Engineer: This site on a Chloroflexota type II toxin-antitoxin HicA family toxin is crowded with arginines and offers little hydrophobic surface. How does an antibody Fv grip so much positive charge?

The target sequence is MPANIEIFNMPRRYTPREVERIVRRLGWEFSHQTGSHVIYTKPGFSHVVIPESRSQVRVGTLASVCRQLGVTRFEFDKIALEVL

The starting Fv is VH: QVQLVQSGAEVKKPGASVKVSCKASGYDFDDYNISWVRQAPGQGIEWMGWIDPEDGKTNYAQKVQGRVTMTTDRSTSTAYMDLRSLRSDDTAVYYCARVIDDDTGGERIYDGMDVWGQGTTVTVSS VL: DVVMTQSPLSLPVTLGQPASISCRSSQSLVTKGGDNALNWFQQRPGQSPRRLIYKGSNRDSGVPDRFSGSGSGTDFTLKISRVEAEDVGFYYCMQSLQKPFTFGGGTKVEIK

Backbone model:
Amino acid sequence: MPANIEIFNMPRRYTPREVERIVRRLGWEFSHQTGSHVIYTKPGFSHVVIPESRSQVRVGTLASVCRQLGVTRFEFDKIALEVL
Amino acid sequence: QVQLVQSGAEVKKPGASVKVSCKASGYDFDDYNISWVRQAPGQGIEWMGWIDPEDGKTNYAQKVQGRVTMTTDRSTSTAYMDLRSLRSDDTAVYYCARVIDDDTGGERIYDGMDVWGQGTTVTVSS
Amino acid sequence: DVVMTQSPLSLPVTLGQPASISCRSSQSLVTKGGDNALNWFQQRPGQSPRRLIYKGSNRDSGVPDRFSGSGSGTDFTLKISRVEAEDVGFYYCMQSLQKPFTFGGGTKVEIK
């Protein structure tokens, strides 16, 4: 199956660690952690906040992570295929 | 395509219990909390509580605390609301609705109830 | 509990004219992240509620652009730029900042 069709037809769930790997692949670096929230930074870009309170990152939270990264969900899922 | 389909209407006597089901389809059941609300005839909408299907944790409104139990069956993507010790003022249309949450802003926020079930009429009369 | 007060309770409008519904909360609905935890719902006669607006001003998918939400903090407004016959029904605001989630008393929109 083409990777694009696979991403569209089977929305994927991610663990916080998986999200962190994608965020690092995009050039953000670990900054600090406040409670269950891990903060990543990249000069000239918004901070990215990844909550670790759940074993899987929920769809609403992931949508906000994508907005903080400046990517669409489609782009995020595509990068995941390369990194994970 | 996203749907919440509820069980049929119920007629009960005071003191009985009612269990309403809410079957989800078209999305990942674990991605959303399921809220239950009710609307008495000619009245506004009252939030009763919710359940997180991922871990089974619940939050109940104080008014129904002690009389309500919310559960899920993840294998059938179905949420249940069991209301006990029914009174005539429990007569209402009961709705389930899914709740989006976002946990990136220093506090968890909720984007209200984007998809609702069709409603289940519960009538409590002697 | 956060008290939500809607006005007016009844709103007769002429087809094609604007309508405005006010919602006021007993406390600020602004999250630490700067979002407004305020939602608007439409309930047509005989139907379940449908979400129109979330986060104070974001239109849900499939909601006509004649619906708009504005406001911040404690004061929020739902506007319908040109009322159509299908807009008849009840409108509710709801705060989702803290539990229990609480609704306004509703506004009945009807054609005069």

Analyst: It starts with acidic heavy-chain loops facing the target's Arg13, Arg54, Arg58 and Arg67. Numbering runs sequentially along each chain. All structures and binding effects here are computed, not measured.

Engineer: Should I prioritize heavy-chain N33H+D52N+D101N?

Analyst: No, predicted binding falls sharply. In the baseline, all three residues hold target Arg58: Asn33 by a hydrogen bond, Asp52 and Asp101 by salt bridges. Asp52 also pairs with target Arg54. The candidate has no reliable pose, plausibly because amides cannot replace the lost charges.

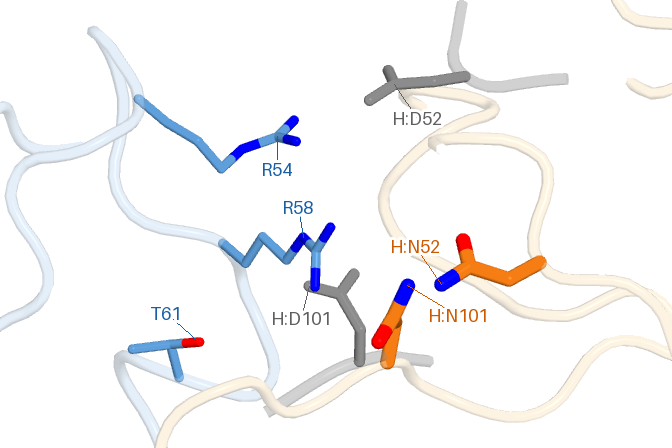
Heavy-chain D101N and D52N near target Arg54, Arg58 and Thr61, with old side chains gray, new ones orange and target residues blue. Dashes in these pictures mark polar contacts in a single prediction; a bond that most other predictions lack is treated as absent in the text.

Engineer: Up, down or flat after light-chain A37I?

Analyst: Up, in the prediction, so this becomes the baseline. Neither alanine nor isoleucine at this CDR-L1 position touches the target steadily, so contacts don't explain the gain.

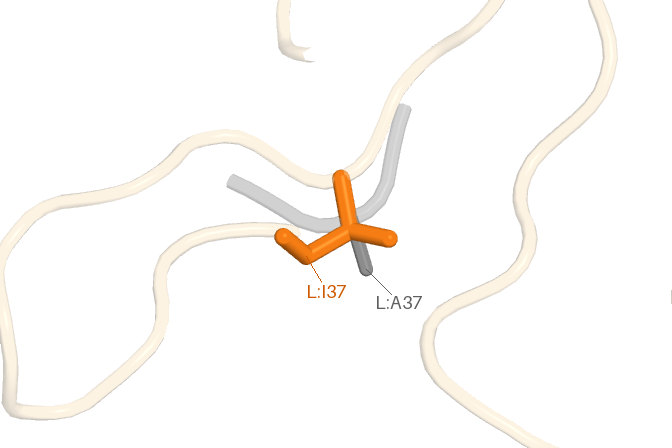
Light-chain A37I, with no target residue close enough to draw.

Engineer: What verdict would you give heavy-chain D52E?

Analyst: Unfavourable; modelled binding goes down. In CDR-H2, Asp52 bridges target Arg54 and Arg58, but glutamate keeps only Arg54. Heavy-chain Glu54 loses its own bridge to that arginine, although heavy-chain Asp101 gains one and Ile100 settles against target Val59. The charge is unchanged, so the extra methylene probably misplaces it.

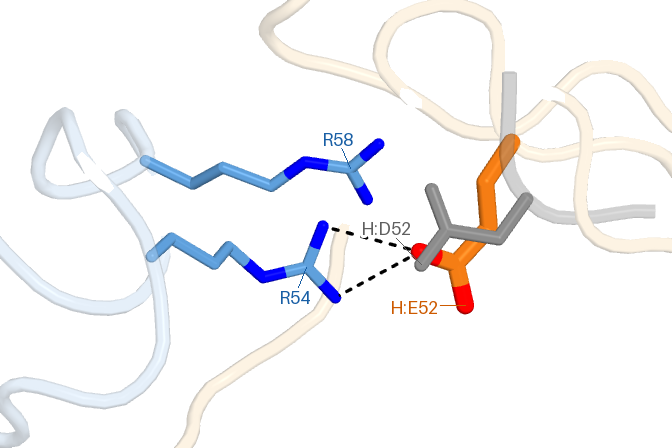
Heavy-chain D52E beside target Arg54 and Arg58.

Engineer: Is heavy-chain G105N+R108D worth prioritizing?

Analyst: No, expected binding falls. In CDR-H3, Gly105 grazes target His37, and Arg108 sits near the like-charged target Arg54. Neither replacement makes a steady contact. Heavy-chain Thr104 gains packing on target Pro51, but heavy-chain Asp102 loses its bridge to target Arg67, which may outweigh any relief from repulsion.

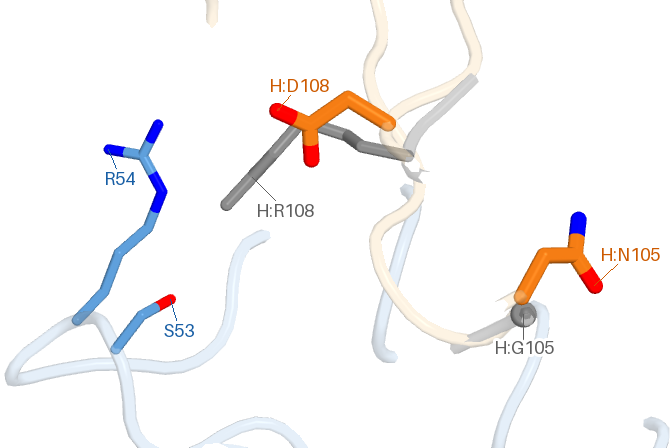
Heavy-chain R108D and G105N with target Ser53 and Arg54.

Engineer: Which way does binding go with heavy-chain I100P+T104A plus light-chain N36S?

Analyst: Up, as computed, and all three join the baseline. Like threonine, heavy-chain Ala104 rests on target Ser64 and hydrogen-bonds to Gln68, now through its backbone. Pro100 gives up a glancing contact with target Gly60, and light-chain position 36 stays unengaged. Heavy-chain Asp101 loses its backbone bond to target Thr61, while light-chain Lys55 no longer crowds target Arg67. Less repulsion or a stiffer loop might help, but no mutation is isolated.

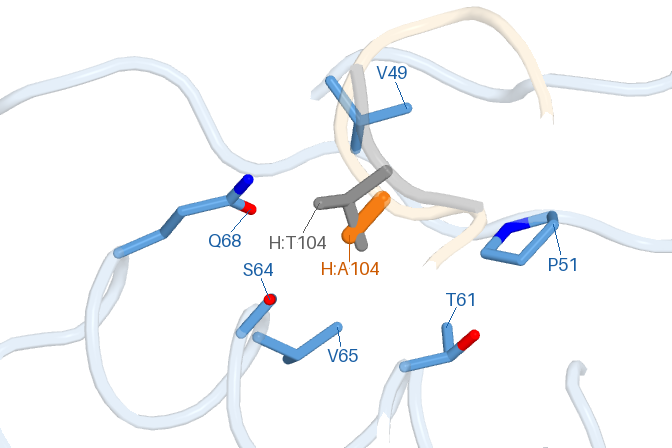
Heavy-chain T104A among target residues including Val49, Ser64 and Gln68.

Engineer: Your verdict on heavy-chain Y32D+P53E+R108D?

Analyst: Strongly unfavourable; predicted binding drops far, with no dependable pose. The candidate removes Tyr32, which lies against target Val59, Pro53, which skims target Arg58, and Arg108, which hydrogen-bonds to target Ser53. Extra negative charge apparently cannot make up for lost packing or loop shape.

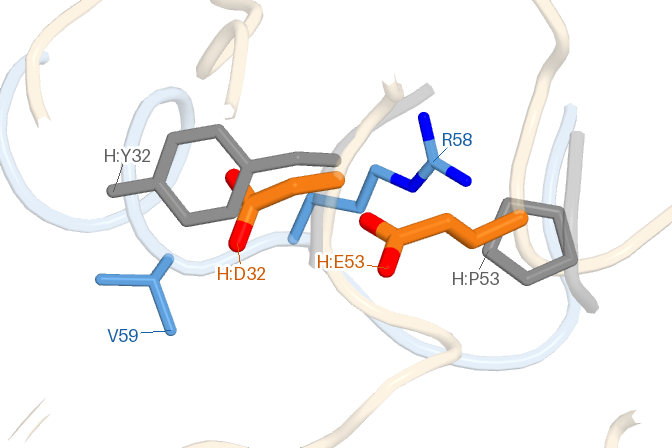
Heavy-chain Y32D and P53E near target Arg58 and Val59.

Engineer: Should light-chain K99P be a priority?

Analyst: There is no particular reason; modelled binding is about the same. Neither residue at this CDR-L3 position engages the target, and the baseline keeps lysine.

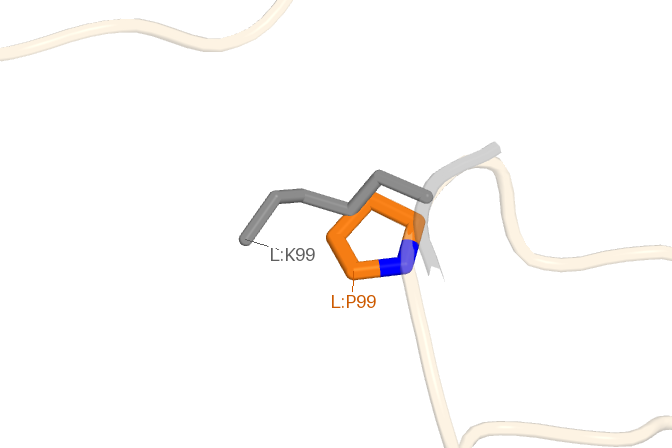
Light-chain K99P, with no target residue within drawing range.

Engineer: Does binding rise, fall or hold after heavy-chain D28L+D102E+E107D?

Analyst: It is predicted to fall. Leu28 trades a salt bridge with target Arg13 for packing on Met10, Pro11 and Arg13. Glu102 keeps the bond to target Ser64 and reaches Gly60 and Arg67, while Asp107 loses a faint touch on target His37. Heavy-chain Asp31 and Asp103 also lose hydrogen bonds, to target Val59 and His37 respectively. The new contacts seemingly don't repay those losses.

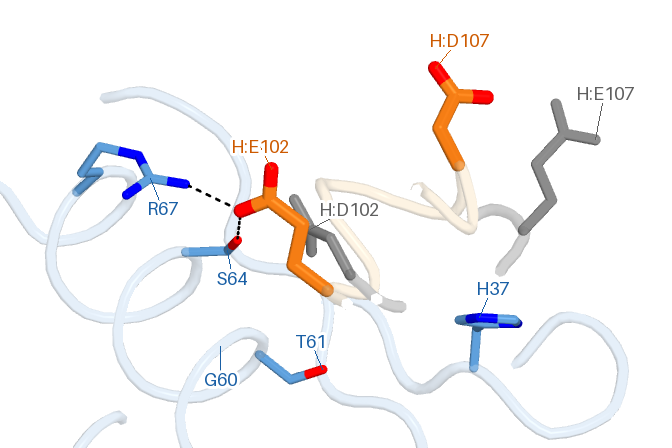
Heavy-chain D102E and E107D with target residues including His37, Ser64 and Arg67.

Engineer: How do you judge heavy-chain R108E plus light-chain I37A?

Analyst: Neutral; computed binding is roughly flat, and the baseline stands. Heavy-chain Glu108 turns repulsion with target Arg54 into a salt bridge but loses the bond to Ser53. The light-chain mutation, still out of contact, undoes an earlier gain, so the two effects may cancel.

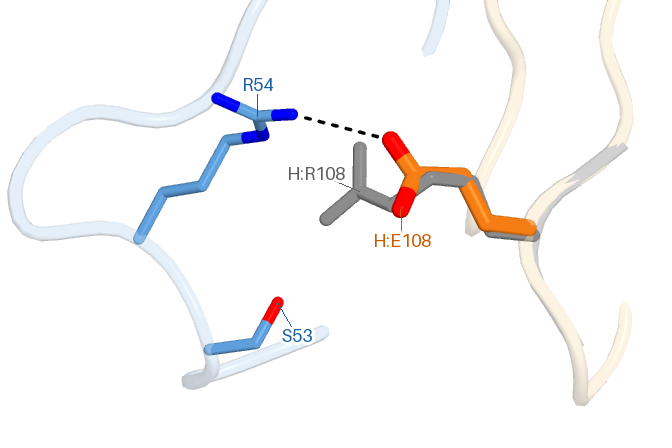
Heavy-chain R108E beside target Ser53 and Arg54.

Engineer: Would you prioritize heavy-chain D31W?

Analyst: No, predicted binding falls steeply. In CDR-H1, Asp31 forms a salt bridge with target Arg13 and hydrogen-bonds to the backbone of target Val59. Tryptophan loses both, though it packs on target Pro11, Arg13 and Val59, and heavy-chain Glu54 gains a bridge to target Arg58. This lone mutation suggests that a small carboxylate matters more here than buried surface.

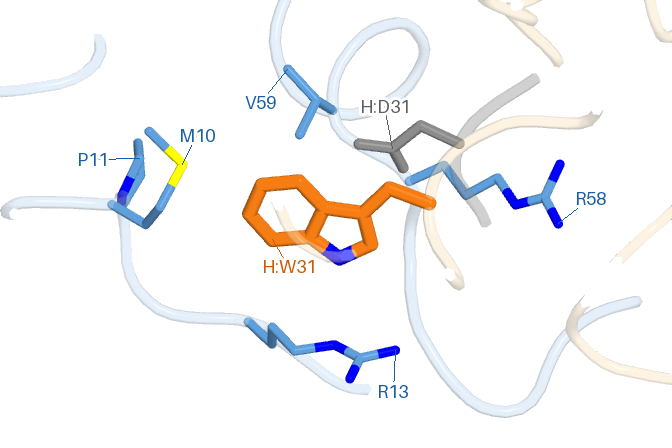
Heavy-chain D31W among target residues including Pro11, Arg13 and Val59.

Engineer: Up, down or flat for heavy-chain D28S+N33S+E54S?

Analyst: Far down, in the model. Ser28 and Ser54 offer only hydrogen bonds where the acids had salt bridges to target Arg13 and Arg54. Ser33 scarcely reaches target Arg58, although Ser54 now bonds to it, and heavy-chain Asp31 loses its bond to target Val59. Hydroxyls seem poor substitutes for charge here.

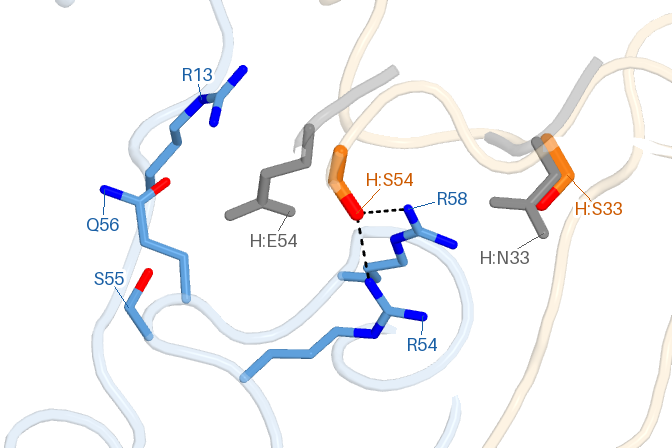
Heavy-chain E54S and N33S with target residues including Arg54, Ser55 and Arg58.

Engineer: What is the verdict on heavy-chain D31Y+D102R?

Analyst: Very unfavourable; expected binding drops heavily, and the pose is uncertain. Tyrosine removes the partner of target Arg13, while arginine replaces an acid bonded to target Ser64 and near Arg67. Lost attraction and added repulsion could both contribute.

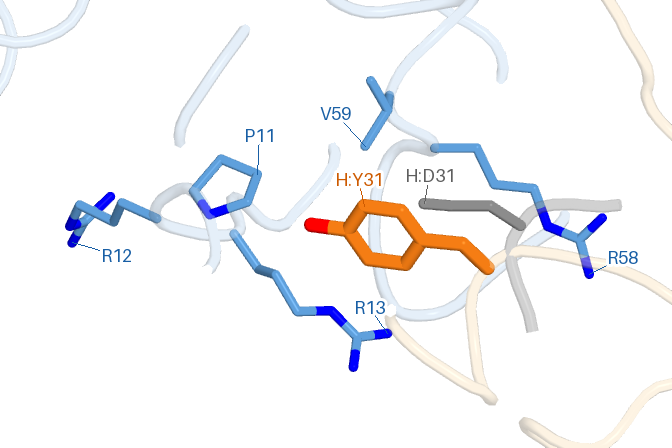
Heavy-chain D31Y near target residues including Arg13, Arg58 and Val59.

Engineer: Does heavy-chain D28N+D31S+Y32N deserve priority?

Analyst: No, modelled binding falls a long way, with no trustworthy pose. Both acids paired with target Arg13 disappear, along with the ring against target Val59. Neutral polar residues probably cannot anchor this loop.

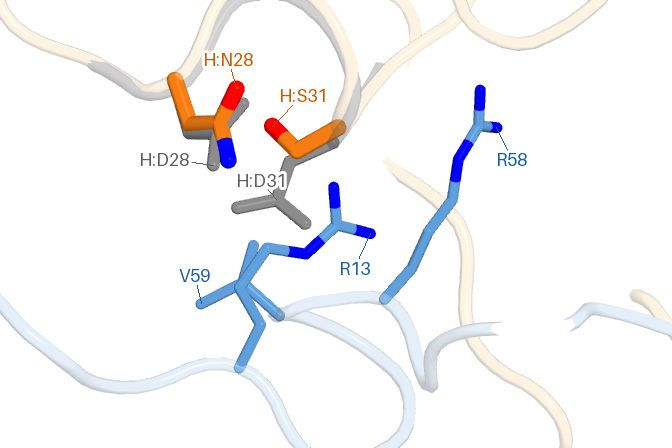
Heavy-chain D31S and D28N, laid onto the baseline's pose, with target Arg13, Arg58 and Val59.

Engineer: Where does binding go with heavy-chain D28E+N33E+A104F?

Analyst: Sharply down, as predicted. Glu28 keeps the bridge to target Arg13, but Glu33 loses the hydrogen bond to target Arg58. Phe104 packs on target Val49, Ser64, Val65 and Gln68, at the cost of the backbone bond to Gln68. Heavy-chain Asp31 also slips off target Val59, hinting that larger side chains shift the fit.

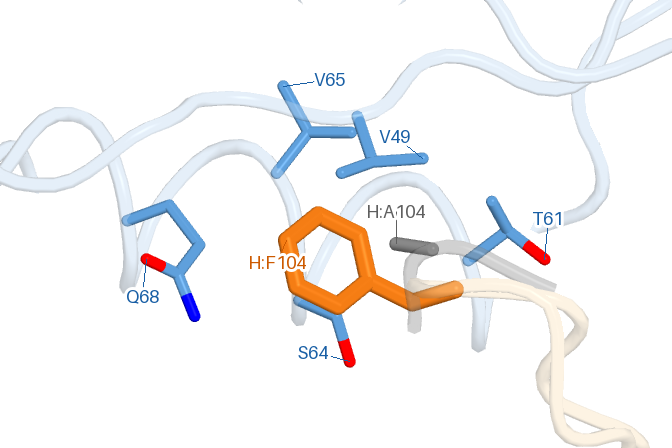
Heavy-chain A104F against target residues including Val49, Val65 and Gln68.

Engineer: What verdict for heavy-chain G106I+R108L?

Analyst: Favourable; computed binding goes up, and both enter the baseline. Gly106 brushes target His37 and Val49, while Arg108 bonds to target Ser53 but sits near Arg54. Neither replacement contacts the target steadily. Removing repulsion may help, but candidates with acids at 108 show no gain, so loop shape may matter too.

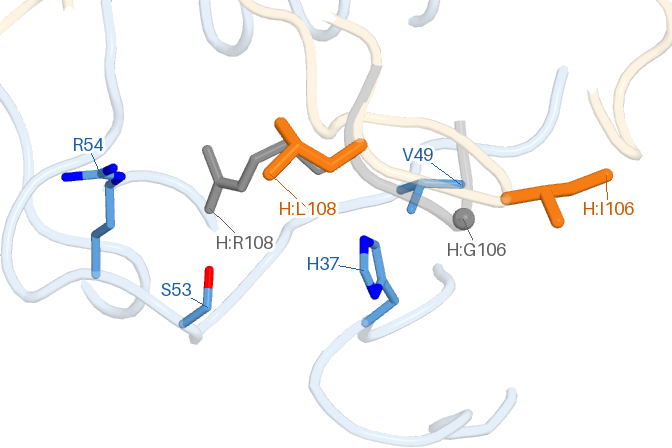
Heavy-chain R108L and G106I with target His37, Val49, Ser53 and Arg54.

Engineer: Should I put heavy-chain N33D+D102E+A104Y high on my list?

Analyst: No, predicted binding falls sharply. Asp33 turns a hydrogen bond with target Arg58 into a salt bridge, and Glu102 keeps target Ser64 and Arg67. But Tyr104 loses the backbone bond to target Gln68, a backbone bond to target His37 passes from heavy-chain Asp103 to Gly105, and light-chain Lys55 again approaches target Arg67. An added salt bridge apparently cannot offset the rearrangement.

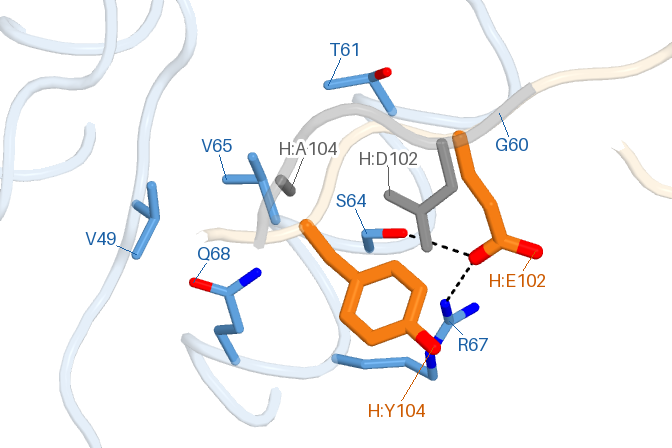
Heavy-chain D102E and A104Y with target residues including Ser64, Arg67 and Gln68.

Engineer: Up, down or flat after heavy-chain Y27P+D52G?

Analyst: Far down in the prediction, without a credible pose. Tyr27 only brushes target Met10, whereas Asp52 bridges target Arg54 and Arg58. Losing that carboxylate is a likely cause, though proline could also distort CDR-H1.

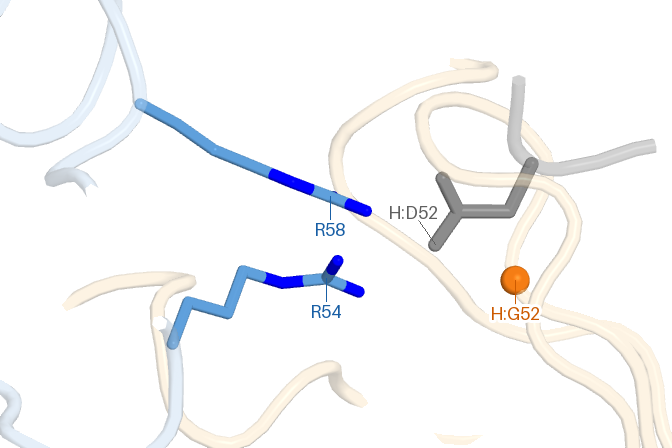
Heavy-chain D52G beside target Arg54 and Arg58.

Engineer: Which design is best overall?

Analyst: The one carrying heavy-chain I100P+T104A+G106I+R108L and light-chain N36S+A37I. It is predicted to bind far better than the start, with a confidently modelled interface.

Its sequence is VH: QVQLVQSGAEVKKPGASVKVSCKASGYDFDDYNISWVRQAPGQGIEWMGWIDPEDGKTNYAQKVQGRVTMTTDRSTSTAYMDLRSLRSDDTAVYYCARVPDDDAGIELIYDGMDVWGQGTTVTVSS VL: DVVMTQSPLSLPVTLGQPASISCRSSQSLVTKGGDSILNWFQQRPGQSPRRLIYKGSNRDSGVPDRFSGSGSGTDFTLKISRVEAEDVGFYYCMQSLQKPFTFGGGTKVEIK

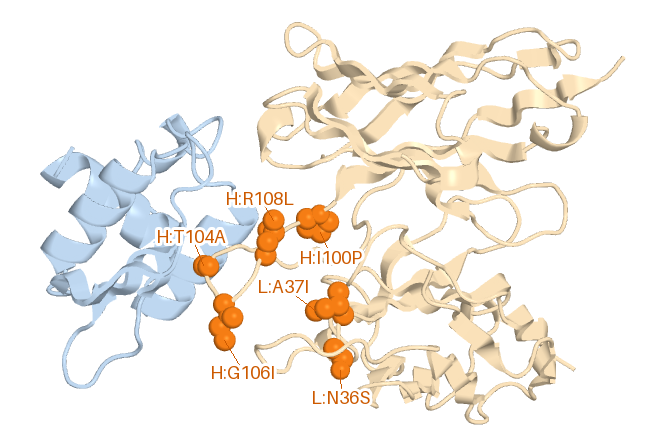
The final complex, target pale blue and binder pale orange, with side chains that differ from the start as orange spheres.

Engineer: So what does this target want?

Analyst: The predictions favour precisely placed heavy-chain acids. Asp28 and Asp31 meet target Arg13, Asp52 and Glu54 meet target Arg54, Asp52 and Asp101 meet target Arg58, and Asp102 meets target Arg67. Single mutations support Asp31 and Asp52 most directly. Around them, heavy-chain Tyr32 covers target Val59, Asn33 bonds to target Arg58, and Asp103 holds target His37 and Thr61.

With less certainty, since these mutations come in groups, the predictions favour a small residue at heavy-chain 104 and a neutral one at 108. They disfavour neutralizing the anchoring acids, lengthening heavy-chain Asp52, putting aromatics at heavy-chain 31 or 104, and adding acids indiscriminately. The predicted gains come from keeping the charged core intact and adjusting residues around it.